Biochemist: The site on this Xiamenvirus dihydrofolate reductase mixes greasy side chains, on a helix and a neighbouring strand, with arginines and lysines. How does a small protein cover the hydrocarbon while accommodating the charges?

The target: MRLILGVSADGFLAREKNDRMDWLGPTDKAVFRILTGVGGVCGVGARSAACMPPNLHGRDMVILSRNGRRLEDFAYSHPDGWLLGGPTLAMAALEQDLLSEVHICRSSRKAFPEPMVAGAIGDCVTRYLKANQRCPGVRTWWHLGLETPIGDLKVERWKKWKSYEQQGSRE

The starting minibinder, 71 residues long: GFRVKYEAVVDREDGRVYGIAYITDEDDPELSVLFVASQDYDDDDPDEAAVLREVQEAAERFIRRLRRRRR

Here is the predicted structure of the unmutated complex.
């Protein structure tokens, strides 16, 4: 399962709990469409689904919840699927080791034109990835593989590295 | 086989048009490549076809070179 999410220039995933992400630029929206169009199945939390822009057209959208399709069941059933968020599900997927890749769409656009806003959701995902880059004595770790600039956007591809006890990597 | 998706996008705030190509390989899930082309535009006349042509040519060259290396 793969994660894709946007991060503001000031380091936020959302301005508030039900942020519609209208501060994102057209390049951010285009990257979301083109990446998630490969594999065709997207998982999203019910709260984040209500805040998504209309018309992720051509995607199979799966609402994830405790009483419906669960995150771990989605990850197992869709190894090539995309997790779109929200932040709580993204962190759960990281902590449960359900992700193989993370795509961070880092915008040059600020979430807040003014300093200080209550209820903002910081970039806990990037913080987790950076804190888990260590290799020695760890079976799994994250590394930044590729960065692609697209106007005011930078797309970061983070990949999970595994330290295998011999039989892990087979061709 | 290789899969390529193309998209043109106009950013009216920076006055540029972008062409994006996304390359994946059904046989190698680690292959994930983005190509980007861009142009300034004025008079509200973005040339989407030009940027799409640029990224299509870049993607086709990349795929051709990659196929040669895998033989």
């Amino acid at each position: 399962m793969r994660l894709i999410l946007g991060v503001s220039a000031d380091g936020f995933l959302a301005r508030e709990k039900n942020d519609r992400m209208d501060w994102l630029g057209p390049t951010d929206k285009a990257v979301f469409r083109i990446l998630t169009g490969v594999g065709g199945v997207c998982g999203v939390g019910a709260r984040s689904a209500a805040c998504m822009p209309p018309n992720l057209h051509g995607r199979d959208m799966v609402i994830l919840s405790r009483n419906g399709r669960r995150l771990e069941d989605f990850a197992y059933s869709h190894p090539d699927g995309w997790l779109l968020g929200g932040p709580t599900l993204a962190m759960a997927a990281l902590e449960q080791d359900l992700l193989s890749e993370v795509h961070i769409c880092r915008s040059s656009r600020k979430a807040f034109p003014e300093p200080m806003v209550a209820g903002a959701i910081g970039d806990c995902v990037t913080r987790y990835l950076k804190a888990n880059q260590r290799c020695p004595g760890v079976r799994t770790w994250w590394h930044l593989g590729l960065e692609t600039p697209i106007g005011d956007l930078k797309v970061e591809r983070w990949k999970k590295w595994k330290s295998y006890e011999q039989q892990g990597s087979r061709e | 086989g290789f899969r390529v998706k193309y998209e043109a996008v106009v950013d009216r705030e920076d006055g540029r048009v972008y062409g994006i190509a996304y390359i994946t390989d059904e046989d190698d899930p680690e292959l994930s490549v983005l190509f980007v082309a861009s142009q300034d535009y004025d008079d509200d006349d973005p040339d989407e076809a030009a940027v799409l042509r640029e990224v299509q040519e870049a993607a086709e060259r990349f795929i051709r070179r990659l196929r040669r290396r895998r033989r």

Structural biologist: It lays three strands across the site. All structures and binding effects here are computed, not measured. Each step mutates the best design so far, which we call the parent.

Biochemist: The first step is Val9Gln/Glu30Trp. What do those binder residues touch?

Structural biologist: Val9, on the first strand, rests on target Pro26 and Ala30, while Glu30, in a loop, hydrogen-bonds to the backbone of its partner or through its own, pairing with target Arg157. The variant ranks far lower, with no reliable binding pose. A polar amide on a nonpolar patch could be responsible, as could the bulky indole.

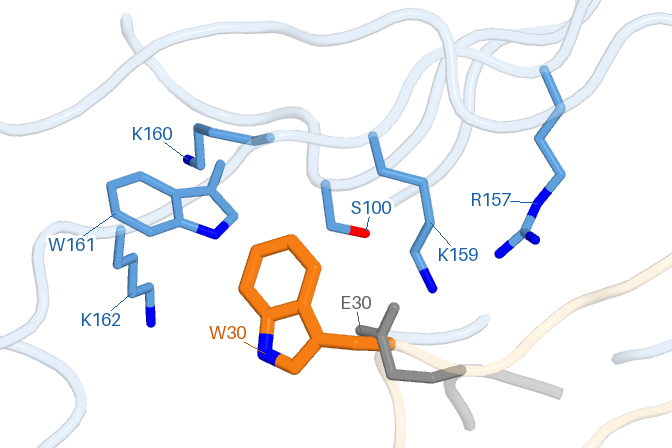
Glu30Trp near target Arg157 and Lys159, with the old side chain gray, the new one orange and target residues blue. Here and below, any dashes link polar atoms that lie close in one sampled model; the text goes by what most predictions agree on, which may be fewer bonds.

Biochemist: What about Tyr22Leu, on the second strand?

Structural biologist: Tyr22 lies against target Ile34, Leu35 and Val38. The mutation is predicted to be advantageous, and this becomes the parent. Leucine keeps Ile34 and Leu35, and binder Ser32 now hydrogen-bonds to target Arg157. A smaller aliphatic group may let the sheet settle more comfortably.

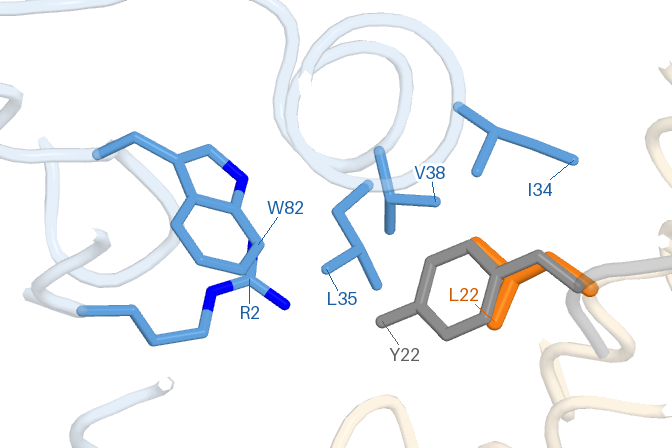
Tyr22Leu beside target Ile34, Leu35 and Val38.

Biochemist: And Ser32Ile/Ala37Thr, on the third strand?

Structural biologist: Ser32 has those hydrogen bonds to Arg157, whereas Ala37 makes no lasting target contact. The pair is predicted to be tolerated, ranking about level, so the parent stays. Ile32 leans on target Arg2 and Arg157, and binder Glu30 gains a salt bridge to target Lys159, perhaps offsetting the lost bonds.

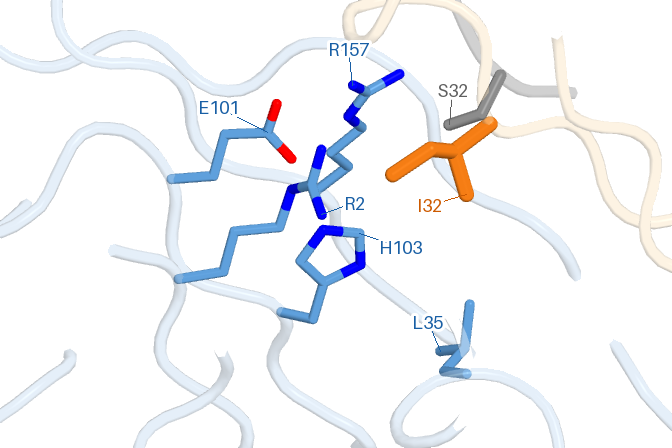
Ser32Ile near target Arg2 and Arg157.

Biochemist: What does Leu34Asn do?

Structural biologist: Binder Leu34, also on the third strand, sits against target Thr148. With asparagine, the design is expected to be a much weaker binder, and no trustworthy pose emerges. The short amide probably gives up nonpolar packing and sheds water without finding hydrogen-bond partners.

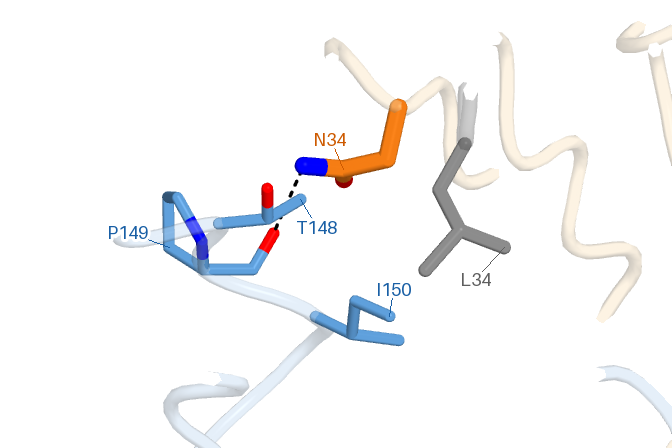
Leu34Asn near target Thr148, Pro149 and Ile150.

Biochemist: Next door, Phe35Leu?

Structural biologist: Binder Phe35 has no persistent contact with the target. The ranking is essentially unchanged, and we keep the parent. Leucine makes no steady contact either, which fits a strand whose side chains point alternately toward and away from the interface.

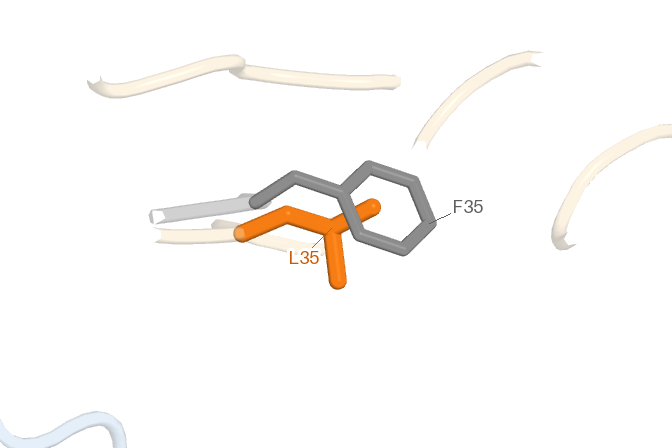
Phe35Leu, with no target residue near enough to draw.

Biochemist: And Val36Phe, one position along?

Structural biologist: Val36 meets target Ile150. This mutation is predicted to be severely damaging, leaving no dependable pose. The likeliest explanation is that the ring needs more room than the target's strand allows.

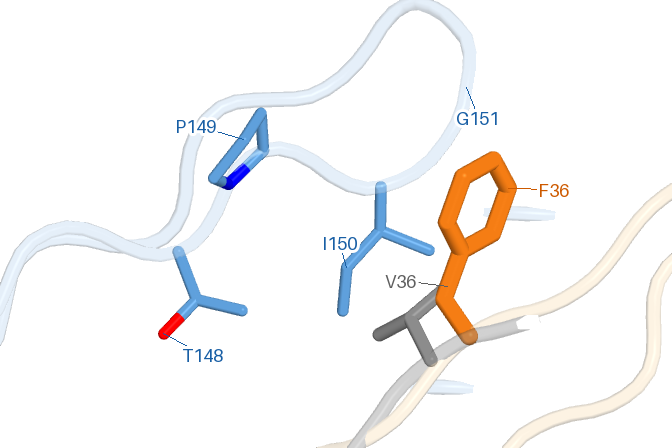
Val36Phe beside target Pro149, Ile150 and Gly151.

Biochemist: How does Tyr6Met/Tyr18Lys fare?

Structural biologist: Tyr6, on the first strand, only grazes target Ile34. Tyr18, on the second, spans target Thr27, Ile150 and Gly151. The variant ranks lower. Met6 still just brushes Ile34, while Lys18 hydrogen-bonds to Thr27 but leaves Ile150 and Gly151. Binder Ser32 also loses a hydrogen bond to Arg157. I suspect the missing ring, though neither mutation appears alone.

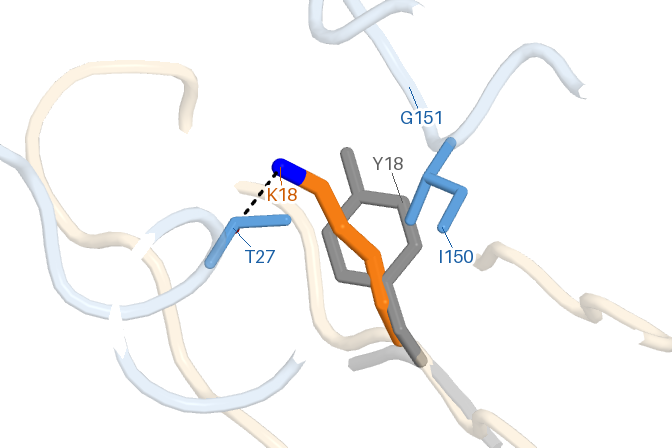
Tyr18Lys among target Thr27, Ile150 and Gly151.

Biochemist: Lys5Glu/Glu30Tyr alters two charges. What happens?

Structural biologist: In the parent, first-strand Lys5 touches target Ile34 and hydrogen-bonds to the backbone of target Gly37. Glu30 makes backbone hydrogen bonds with target Arg157 and Lys159. A much weaker binder is expected. Glu5 keeps Ile34 but loses the Gly37 bond, plausibly because a carboxylate cannot donate to a carbonyl. Tyr30 hardly reaches its basic neighbours. Either loss could matter.

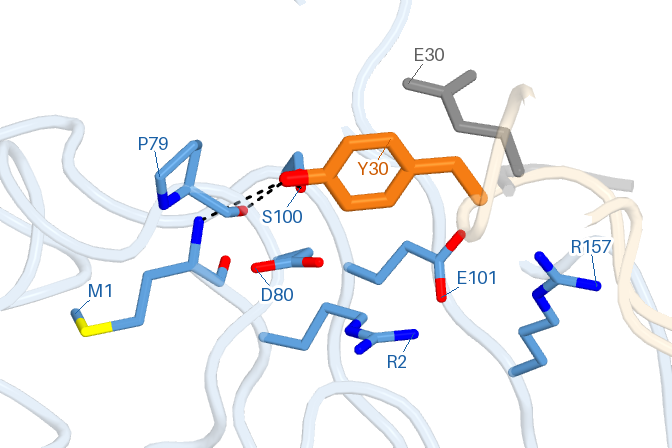
Glu30Tyr near target Arg2, Glu101 and Arg157.

Biochemist: What of Asp11Asn/Leu22Val?

Structural biologist: Asp11, on the first strand, contacts target Pro26 and forms a salt bridge with Arg109, although the target's like-charged Asp152 is close. Leu22 covers target Ile34 and Leu35. The pair ranks far lower and yields no convincing pose. Asparagine removes any repulsion but also the salt bridge, and valine shortens the reach to the helix. Their effects cannot be separated.

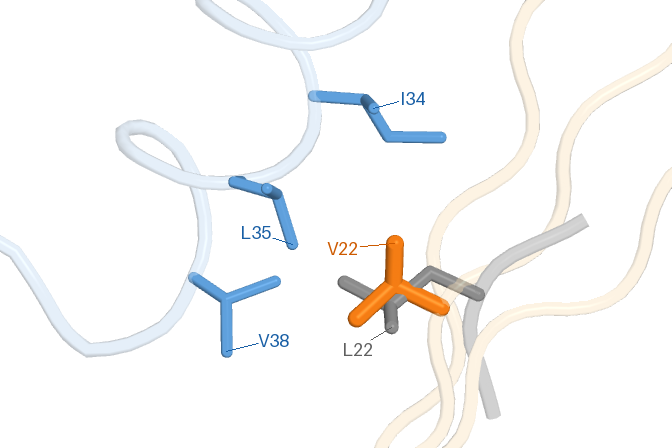
Leu22Val facing target Ile34, Leu35 and Val38.

Biochemist: And Glu7Ser/Val9Ile, both on the first strand?

Structural biologist: Glu7 lies along target Ala30 and Arg33, forming a salt bridge with the arginine. Val9 sits on target Pro26 and Ala30. Together the mutations are predicted to be heavily damaging, and the pose becomes uncertain. Serine cannot replace the charge pair, and isoleucine may crowd the helix.

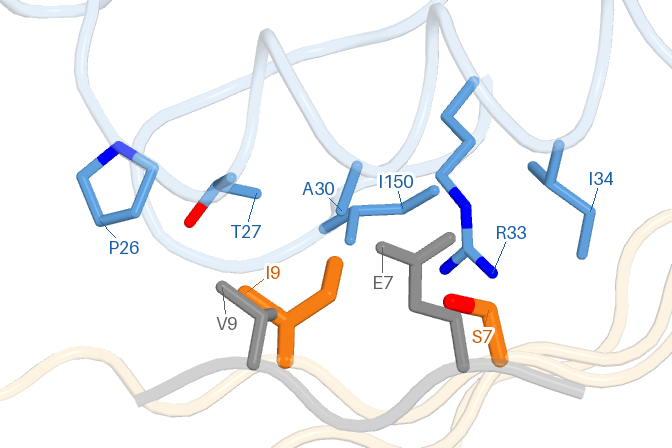
Glu7Ser/Val9Ile opposite target Pro26, Ala30 and Arg33.

Biochemist: Back at position 36, what does Val36Ser do?

Structural biologist: It replaces the valine resting on target Ile150. Serine is predicted to be tolerated, with no clear gain, so the parent stands. It still touches Ile150 and adds a hydrogen bond to the backbone of target Pro149. Taken with phenylalanine, this suggests that size matters more here than greasiness.

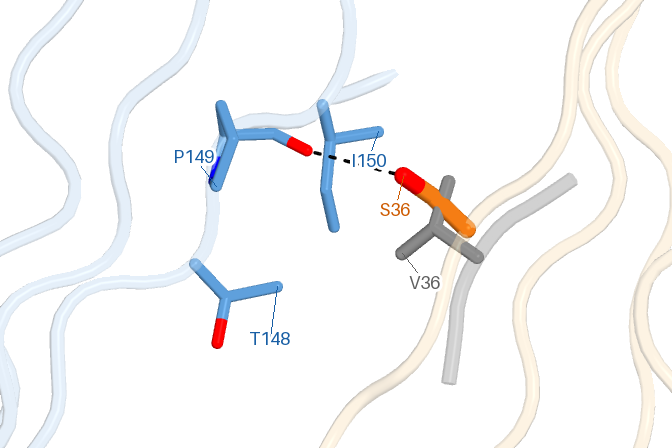
Val36Ser beside target Pro149 and Ile150.

Biochemist: What about Leu22Ile/Thr24Met?

Structural biologist: Leu22 contacts target Ile34 and Leu35, and Thr24, further along the strand, skims target Val38. This design ranks far below the parent. Yet Ile22 keeps both partners and adds Val38, while Met24 reaches target Arg2 and Val38. The contacts do not explain the drop.

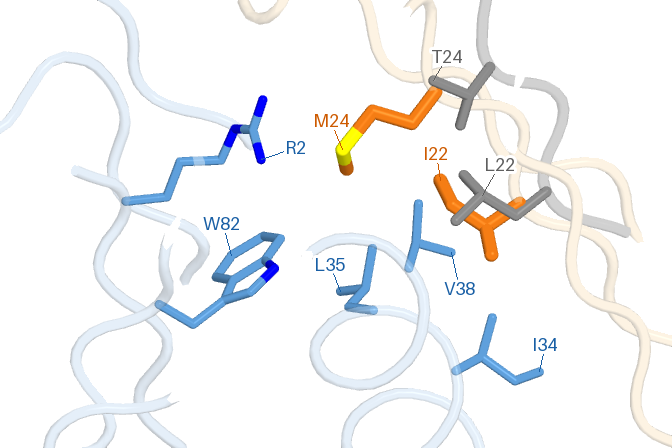
Leu22Ile/Thr24Met near target Arg2, Ile34, Leu35 and Val38.

Biochemist: And Leu22Ala by itself?

Structural biologist: That trims the same side chain over Ile34 and Leu35 to a methyl group. The result is expected to be a weaker binder. Ala22 retains only Ile34, and binder Ser32 loses a hydrogen bond to Arg157, although binder Arg3 and Lys5 pick up target Val38. With tyrosine also ranking below leucine, an intermediate size seems to fit best.

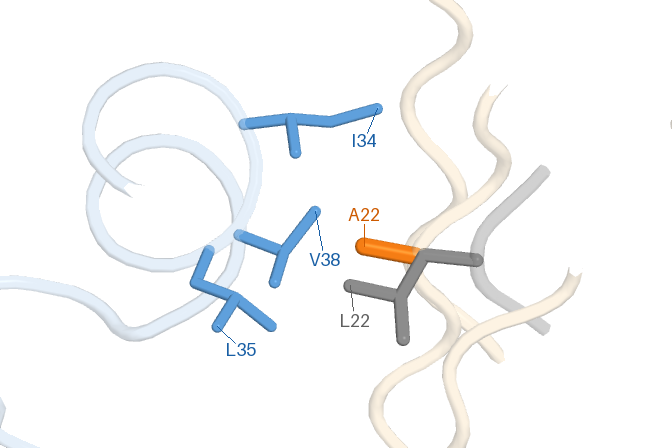
Leu22Ala facing target Ile34, Leu35 and Val38.

Biochemist: How about Glu7Trp/Leu22Phe?

Structural biologist: These replace the salt-bridge partner of target Arg33 and the leucine on Ile34 and Leu35. The prediction is that they are strongly damaging, with no credible pose. Losing the charge or crowding the helix could explain it. Tyrosine is accommodated at position 22 in the starting design, so a ring there need not be the cause.

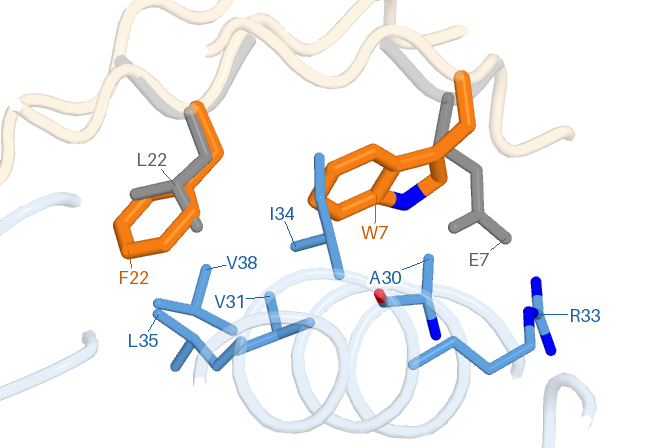
Glu7Trp/Leu22Phe laid onto the parent's pose, near target Ala30, Arg33, Ile34 and Leu35.

Biochemist: And Val33Met/Leu34Met, on the third strand?

Structural biologist: Binder Val33 has no stable target contact, and Leu34 rests on target Thr148. The variant ranks higher and becomes the parent. Met34 keeps Thr148 and extends to target Leu35, while Met33 lightly brushes target Leu146. Binder Glu30 gains a salt bridge with Lys159, and Glu7 trades target Ala30 for Ile34. A flexible nonpolar chain may fill the space between the target's helix and strand, but the credit belongs to the pair.

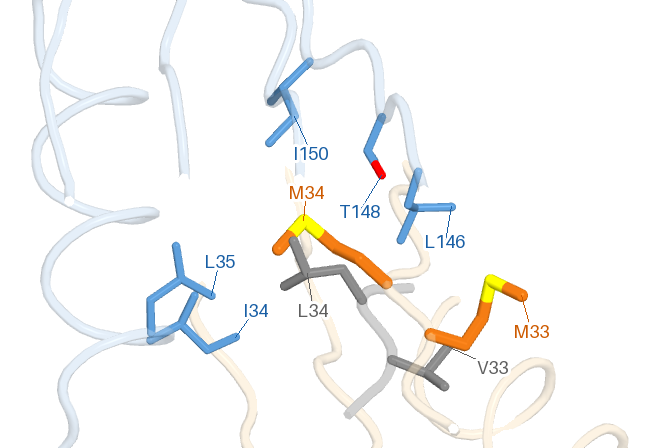
Val33Met/Leu34Met near target Leu35, Leu146 and Thr148.

Biochemist: Which design comes out best overall?

Structural biologist: The one carrying Tyr22Leu/Val33Met/Leu34Met. It ranks far higher than the start, and its interface is predicted with confidence.

Its sequence: GFRVKYEAVVDREDGRVYGIALITDEDDPELSMMFVASQDYDDDDPDEAAVLREVQEAAERFIRRLRRRRR

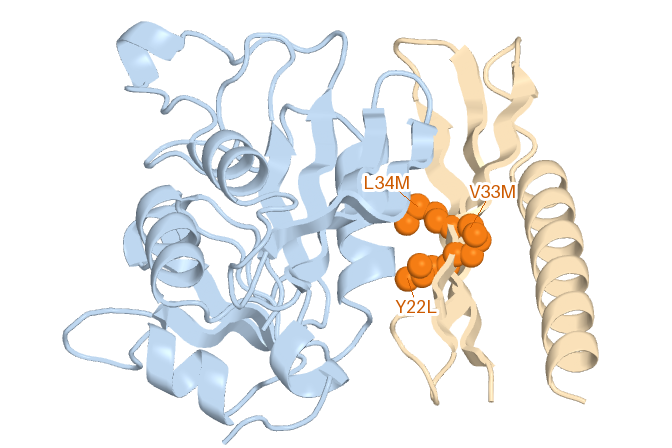
The final complex, with the target pale blue, the binder pale orange and side chains that differ from the start as orange spheres.

Biochemist: So what does this target want from a binder?

Structural biologist: The predictions favor a closely fitted nonpolar centre. That means leucine at binder position 22 against target Ile34 and Leu35, and a flexible hydrophobic residue at 34, best seen as methionine alongside Met33. Position 36 suits something small, valine or serine, against target Ile150. Binder Val9, Tyr18 and Ile20 complete this surface, though none is varied alone.

Around it, the modelled interface pairs binder acids with target bases: Glu7 with Arg33, Glu13 with Arg109 and Lys110, and Glu30 with Lys159. Binder Ser32 hydrogen-bonds to target Arg157 but appears replaceable.

The clearest things to avoid are a short polar amide at binder position 34, a bulky ring at 36 and trimming 22 to alanine. Every variant that removes Glu7, Asp11 or Glu30 also ranks far lower, but each carries a second mutation, so the predictions favor keeping those acids more tentatively.